# A helical minibinder against rifampin ADP-ribosyl transferase

Our target is rifampin ADP-ribosyl transferase from Actinomycetes: MADTPERFREHESGAYFHGTRADLRVGDFLTPGHRSNYRREHISNYVYVTKVLDGAVLAAEMAVGDGRPRVYIVEPQDDVHDDPNVTDKKFPGNPTRSYRSARPVRVVGEMTDWVGHSPEYLRQFRAGLEALRQRGEAVLYD

Our starting point is an 85-residue, three-helix minibinder: MSDLESAFFLLFSLMSEAREIGHHLPKSSEDRRKLRELARKADRKFEALVSADPAERDADEEEFYRELSELAEAIREFEERVRRR

Predicted starting complex, target first:
């Protein structure tokens, strides 16, 4: 196999992917304080970003709202930090290459060349989150 | 179980990556078969973990994280081989 699939290649240099349903333009800033992609009643203190396209696609597909899923290429204005929800959990590392920023990140482009997850996959993901929420066992570090 | 949401995010993220890698590999590929099997094992263990009596979850949780770690390592090993071409 000649190349890692484009969907899972890390973005080169100082830019990241961000998945959302918001309709943004190059030059816009994503600021902390928007609703969580996974908990509608939660206001996020961070903007979440990833080096892996597939993670941003899932976030966009799972985001609340009426818009279509979108994946933007963003540049942080300051250092980003590992996402504690998926970093060093009972084994070392950040295998999803996920990060978060307490400061705004700037939209520098949109990635449109991607394929979404199947309806069945998304249904399973949504059902799993709902089951955890109903059990009162979900924890979100924000 | 305070870590279940984190485990769920990790599981689905790694399964998604393994699935996408597999779509770009022949069905006869050793890498494709390994990644699919590791993903299925982790998924089945997570279901068992969520269904288990909380008092009996420690062994299942340990094995789940071990299987999840194996999946993550298999993905990274594949990516390292491709990157070094």
């Amino acid at each position: 196999m000649a190349d890692t699939p484009e969907r899972f290649r890390e973005h080169e240099s100082g830019a990241y992917f961000h998945g959302t349903r918001a309709d943004l333009r190059v030059g816009d800033f994503l600021t902390p304080g928007h609703r969580s992609n996974y908990r509608r009643e939660h206001i996020s203190n961070y903007v979440y970003v990833t080096k892996v396209l597939d993670g941003a696609v899932l976030a966009a597909e799972m985001a609340v709202g009426d818009g279509r899923p979108r994946v933007y290429i963003v540049e942080p204005q300051d250092d980003v930090h590992d996402d504690p929800n998926v970093t060093d959990k009972k084994f070392p590392g950040n295998p999803t290459r996920s990060y978060r920023s307490a400061r705004p990140v700037r939209v520098v482009g949109e990635m449109t060349d991607w394929v979404g997850h199947s309806p069945e996959y998304l249904r399973q993901f949504r059902a799993g989150l709902e089951a955890l929420r109903q059990r009162g066992e979900a924890v979100l570090y924000d | 179980m305070s870590d279940l949401e984190s485990a769920f995010f990790l599981l689905f993220s790694l399964m998604s990556e393994a699935r996408e890698i597999g779509h770009h590999l022949p069905k006869s590929s050793e890498d494709r078969r390994k990644l699919r099997e590791l993903a299925r094992k982790a998924d089945r263990k997570f279901e068992a973990l969520v269904s288990a009596d909380p008092a009996e979850r420690d062994a299942d949780e340990e094995e789940f994280y071990r299987e999840l770690s194996e999946l993550a390592e298999a993905i990274r090993e594949f990516e390292e081989r491709v990157r070094r071409r």

The site combines the target's helices, around F8, D54 and Y121 to R135, with its loops, including P84 to R97 and E137 to Y141. Every structure and every change in binding we discuss is a prediction, and none has been measured. Each trial is built on the working design, the best so far, and compared with it.

## Helices 1 and 3 and the target's loops

Trial 1, E5->D + E20->L + R57->A + L68->I, is predicted to impair binding. Neither it nor the start docks convincingly, so we have no contacts to interpret, and we keep the start.

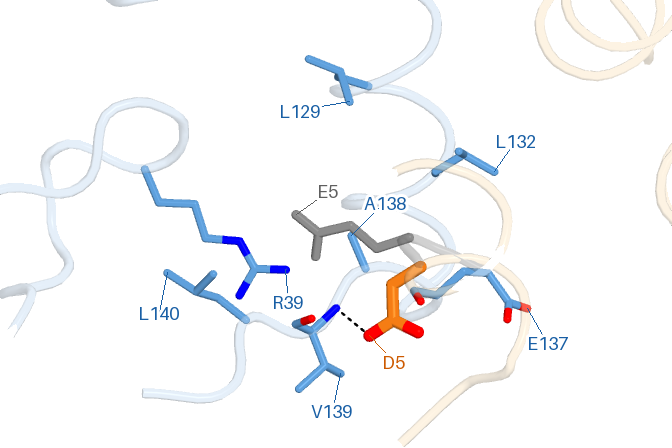
E5->D near target E137 and A138, with the old side chain gray, the new one orange and target residues blue. Only one of the repeated predictions is pictured each time, with dashes for its possible hydrogen bonds; a bond that most other predictions lack is treated as absent in the text.

Trial 2, S2->Y, is expected to hurt too. The placement remains uncertain, leaving the result unexplained.

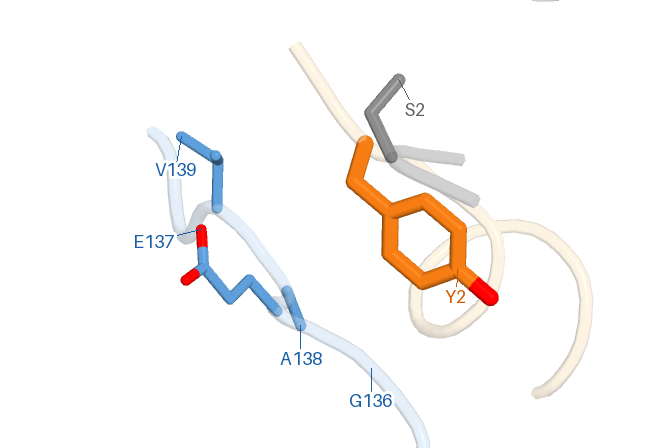
S2->Y near target G136 to V139.

Trial 3, S6->R + L14->F, is predicted to improve binding greatly. Now we have a credible pose. Binder R6 hydrogen-bonds to target Y141 and lies against it, while binder F14 nestles against target F91, P95 and T96. A long polar side chain and an aromatic ring plausibly anchor helix 1 at two points, though we cannot divide the credit. This becomes the working design.

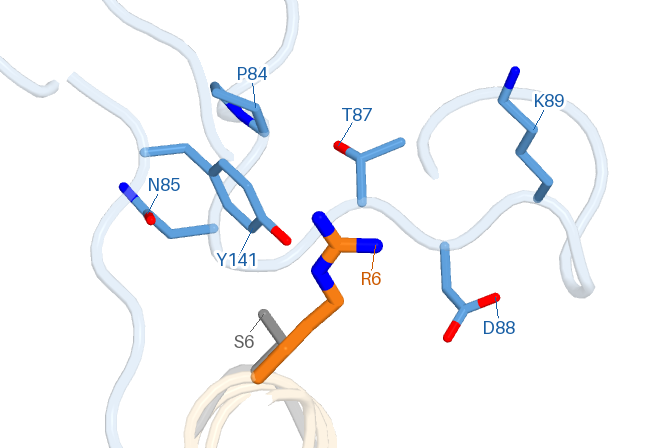
S6->R near target T87, D88 and Y141.

Trial 4, E79->R, is expected to give a stronger binder. On helix 3, a salt bridge to target R97 gives way to packing against that residue, with two positive charges close together. The contacts do not explain the gain, but we carry R79 forward.

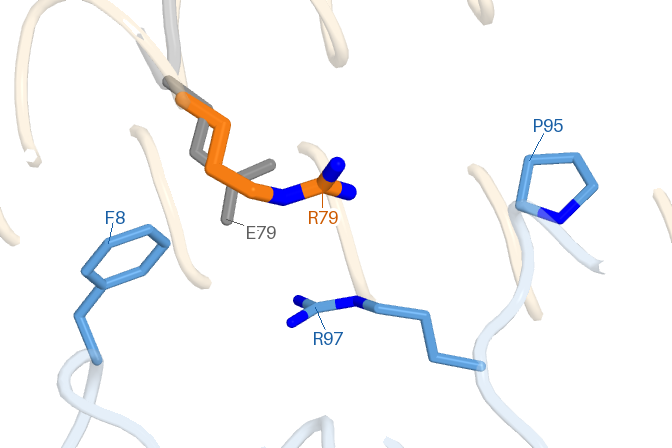
E79->R near target F8, P95 and R97.

Trial 5, E5->Q + R6->K + E47->A + R79->F, is predicted to impair binding severely. Before, binder E5 paired with target R39 and R133, R6 hydrogen-bonded to the backbone of target T87, and R79 met target R97; E47 had no steady partner. Afterwards there is no reliable pose, and we cannot blame any one substitution.

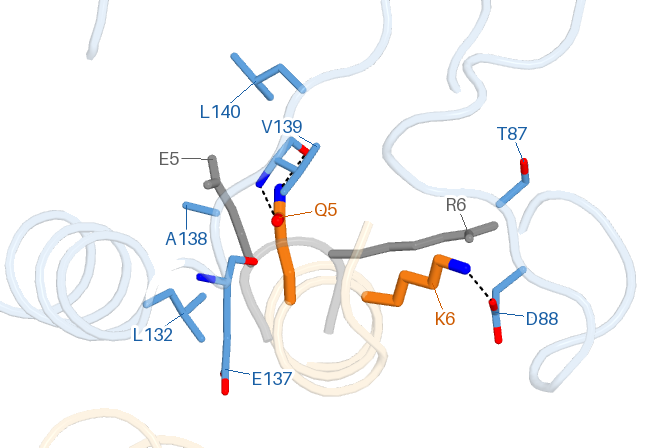
E5->Q + R6->K near target T87, D88 and E137 to L140.

With trial 6, R6->I + H23->R, we expect a much weaker binder. Isoleucine rests on target N85 but cannot supply arginine's hydrogen bond to the target T87 backbone. Position 23 loses its glancing contact with target R7, and the pose shifts. Both trials that replace R6 fare badly, which suggests it matters, although neither isolates it.

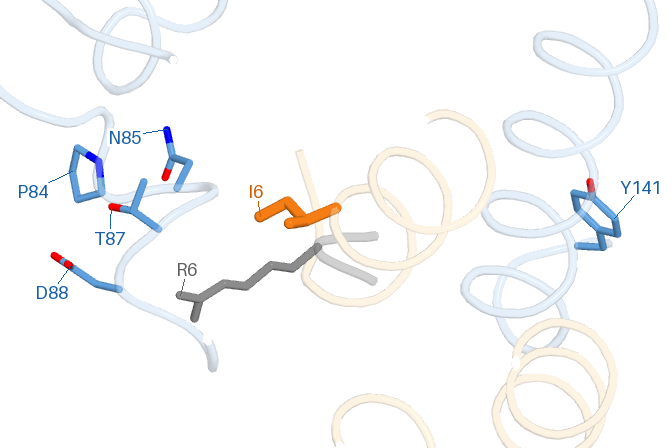
R6->I near target N85, T87 and D88.

## The middle of helix 1

Trial 7, S13->E, is expected to hurt badly. Serine sits against target T96; with glutamate, the binder no longer docks convincingly. A larger, charged side chain probably has no room here.

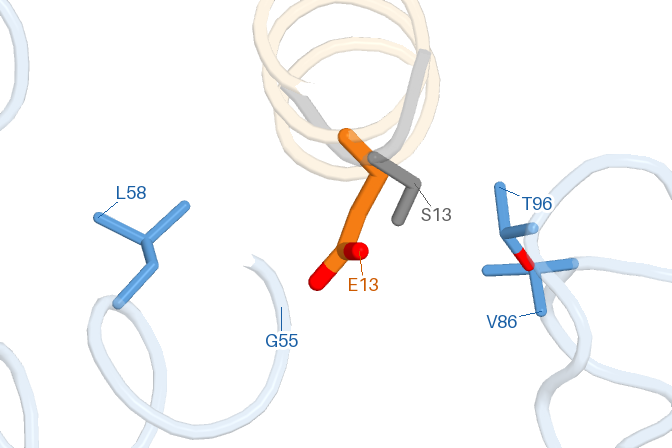
S13->E near target L58, V86 and T96.

Trial 8, F9->Y, is predicted to impair binding. Phenylalanine touches target Y38, F125 and L129. Tyrosine keeps only L129 of these and adds a hydrogen bond to target R133, which apparently does not repay the lost aromatic packing.

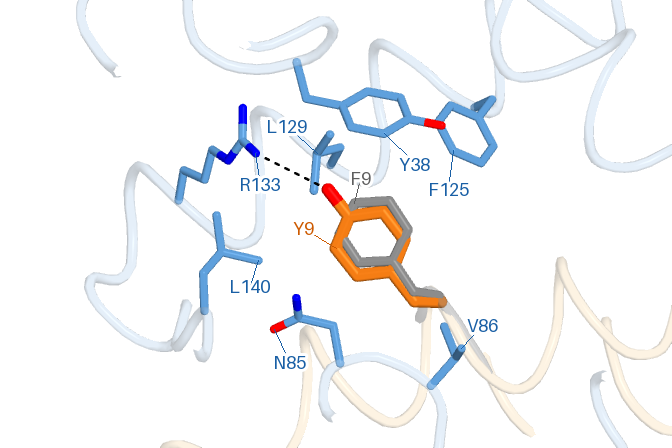
F9->Y near target Y38, F125, L129 and R133.

Trial 9, E17->Q, is expected to yield a far weaker binder. Both side chains touch target V52, but the amide trades a salt bridge with target R97 for a hydrogen bond to the backbone of target P95. Their shapes are so similar that the charge is probably what matters.

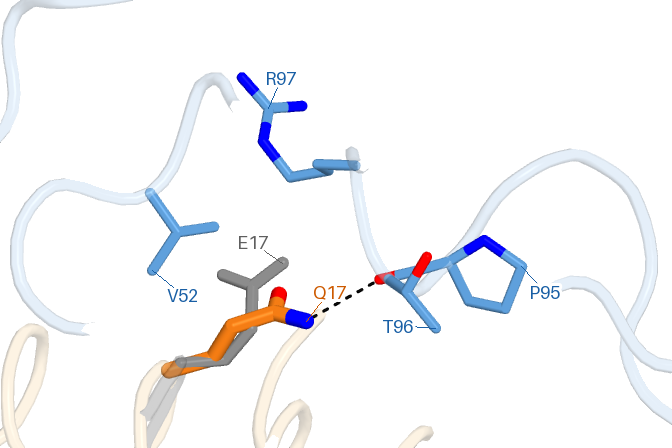
E17->Q near target V52, P95 and R97.

In trial 10, R19->T is predicted to impair binding sharply. Arginine forms a salt bridge with target D54 and a hydrogen bond with target H117, packing against both. Short, neutral threonine holds neither, and the pose shifts, as we might expect if an anchor had gone.

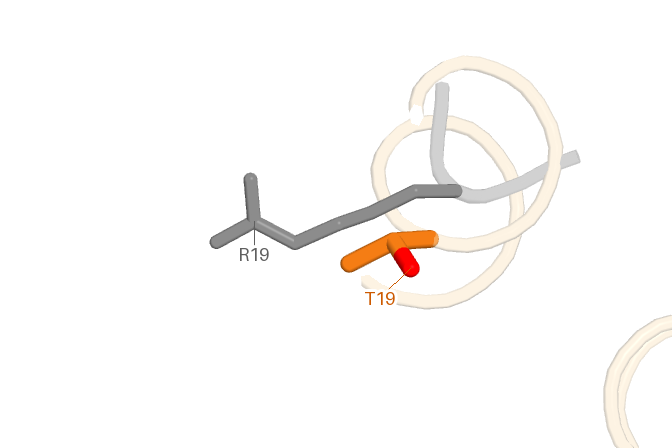
R19->T, with the old binder laid onto the new pose and no target residue close enough to draw.

Trial 11, D3->R + F9->Y + E20->L + Y65->F, is expected to hurt a great deal. Binder position 3, previously free, brings a positive charge near target K90. Y9 touches target V86 and F125 in place of the former trio, and L20 loses glutamate's hydrogen bond to the target D54 backbone. F65 keeps tyrosine's contacts with target K90 and F91. The pose shifts, and several substitutions could share the blame.

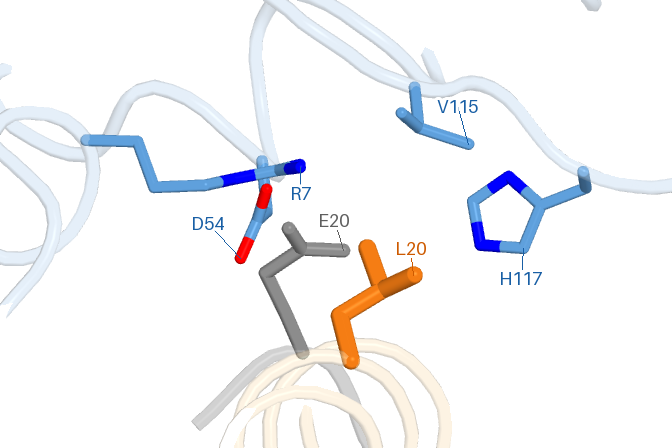
E20->L near target R7, D54 and H117, with the old binder laid onto the new pose.

## The flanking helices and the ends of helix 1

Trial 12, L68->M + R83->L, is predicted to give a much weaker binder. Methionine, like leucine, rests on target F91. Position 83 gives up a salt bridge with target E10, escapes the like charge of target R97 and only grazes target T4. Binder R19 also loses its hydrogen bond to target H117. The lost polar contacts may account for the drop.

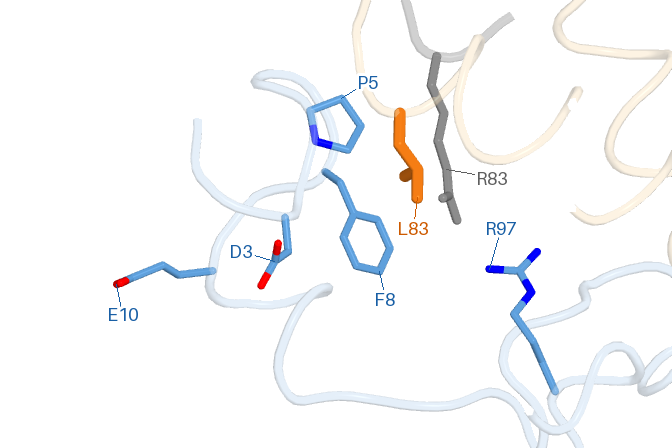
R83->L near target F8, E10 and R97.

Trial 13, E5->T + H24->Y + R40->Q + D43->Y, is predicted to improve binding. Binder position 5 exchanges its salt bridges to target R39 and R133 for a hydrogen bond to the target E137 backbone. Y24 keeps histidine's contact with target F8 and adds target T4. On helix 2, Y43 packs against target Q124, where aspartate made a hydrogen bond, and position 40 stays out of contact. Broader aromatic packing may contribute, but no substitution is tested alone. All four join the working design.

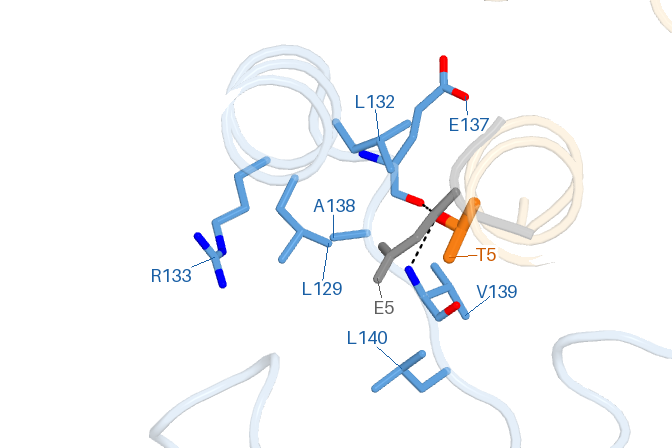
E5->T near target R133, E137 and V139.

## Helix 1 from target T96 to D54 and F8

Trial 14, S13->T, is expected to hurt severely. Threonine still touches target T96, but binder S16 loses its hydrogen bond to target D54, and binder R6 a salt bridge with target D88. Taken with the glutamate trial, this suggests a fit so close that one extra methyl group disturbs the helix.

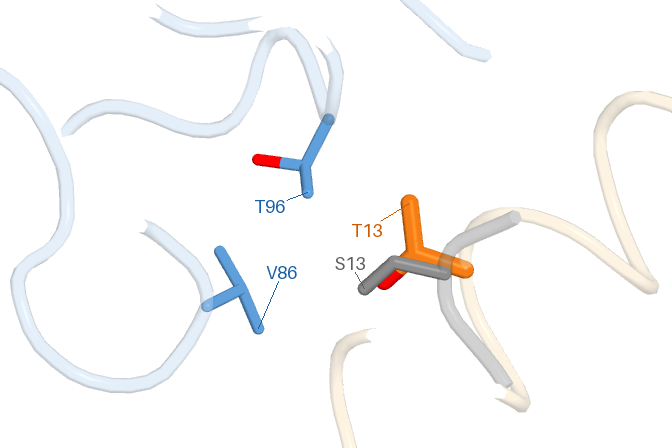
S13->T near target V86 and T96.

From trial 15, E20->Q, we expect a stronger binder. Glutamate touches target V52 and L53 and hydrogen-bonds to the target D54 backbone. Glutamine keeps that bond, packs against D54 and adds hydrogen bonds to D54 and target H11. Binder H23 now bonds to D54 as well. A neutral amide probably suits this acidic neighbor because it keeps hydrogen bonding without repulsion. We adopt Q20.

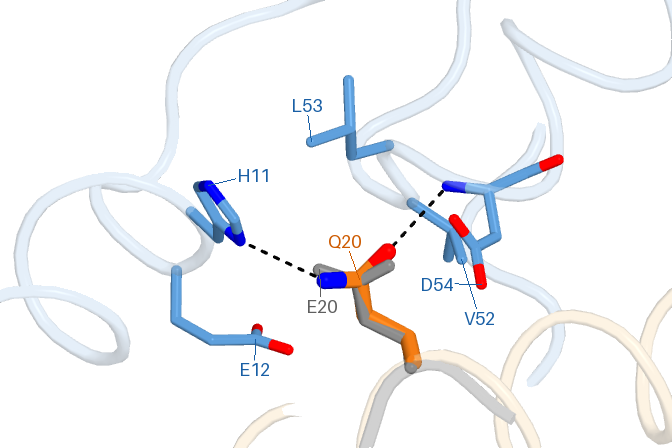
E20->Q near target H11, L53 and D54.

Trial 16, R83->F, is predicted to impair binding. Arginine now lies against target F8, whereas phenylalanine meets target E12, and binder Y24 loses its contacts with target R7 and E12. The ring may be displacing a useful neighbor, and we keep arginine.

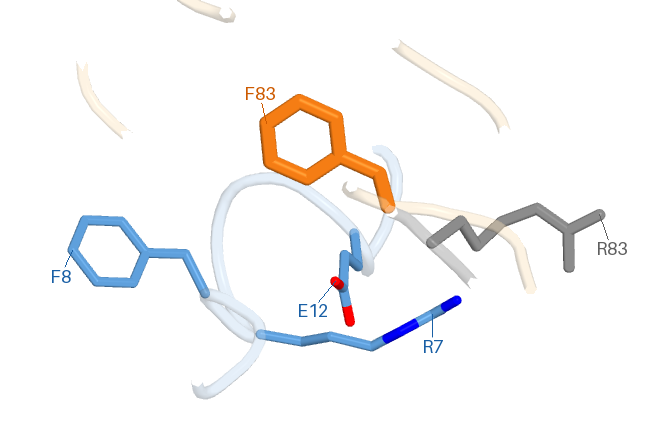
R83->F near target R7, F8 and E12.

Trial 17, S2->V + Q20->R + H23->E + R83->L, is expected to give a weaker binder. R20 gains salt bridges with target E12 and D54, but glutamine's hydrogen bonds go. E23 loses histidine's bonds to target R7 and D54. V2 drops a faint contact with target E137, and L83 keeps target F8 while adding E12. The new salt bridges apparently fail to offset the combined losses.

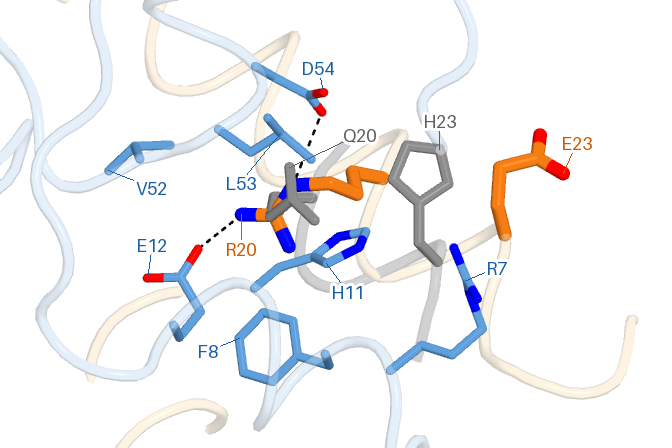
Q20->R + H23->E near target R7, H11, E12 and D54.

Trial 18, S16->K, is predicted to impair binding heavily. Serine fits against target D54. Lysine, rather than pairing with that acid, reaches target H117 and Y121 and comes near the positive R7. The pose shifts, pulling binder S13 and F14 off target T96. The side chain is probably too long for this spot.

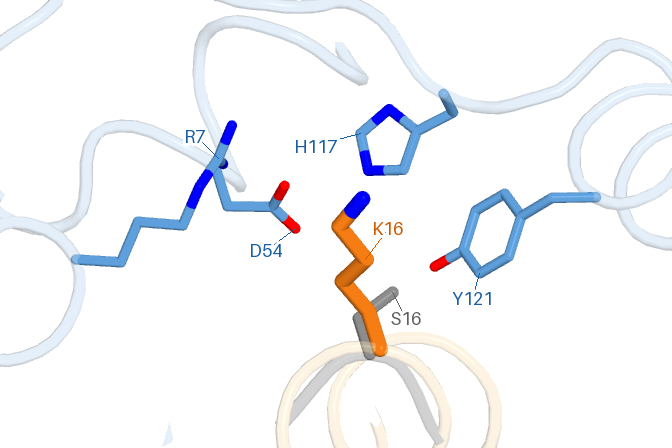
S16->K near target R7, D54, H117 and Y121, with the old binder laid onto the new pose.

## The whole interface

The best design overall comes from trial 15: MSDLTRAFFLLFSFMSEARQIGHYLPKSSEDRRKLRELAQKAYRKFEALVSADPAERDADEEEFYRELSELAEAIREFRERVRRR

It carries E5->T + S6->R + L14->F + E20->Q + H24->Y + R40->Q + D43->Y + E79->R. Its interface is confidently modelled, and it is expected to be a far stronger binder than the start.

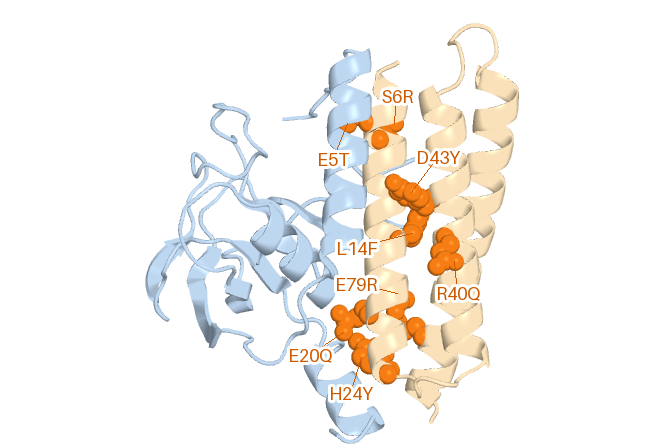
The final complex, with the target pale blue, the binder pale orange and side chains that differ from the start as orange spheres.

So what does this target want? The predictions favor one helix carrying most of the interface, with aromatic rings on hydrophobic patches. Binder F14 meets target F91 and P95, supported by Y65, L68 and A72 on helix 3. Binder F8 and F12, never varied here, cover the target helix from Y121 to L132. Binder Y24 lies against target F8 and H11, and position 9 does better as phenylalanine than as tyrosine.

Around that packing, the predictions favor specific polar partners: arginine at binder position 19 for target D54 and H117, glutamate at 17 for target R97, and neutral glutamine at 20 for target D54 and H11. Arginine is also preferred at 6, reaching target T87 and Y141, and at 83, though the evidence there comes partly or wholly from combined substitutions.

Finally, the predictions favor small serines at 13 and 16, where the helix lies close to the target. Avoid enlarging them, avoid removing the charges at 17 and 19, and do not assume that adding a hydrogen bond or salt bridge will pay for the contacts it displaces.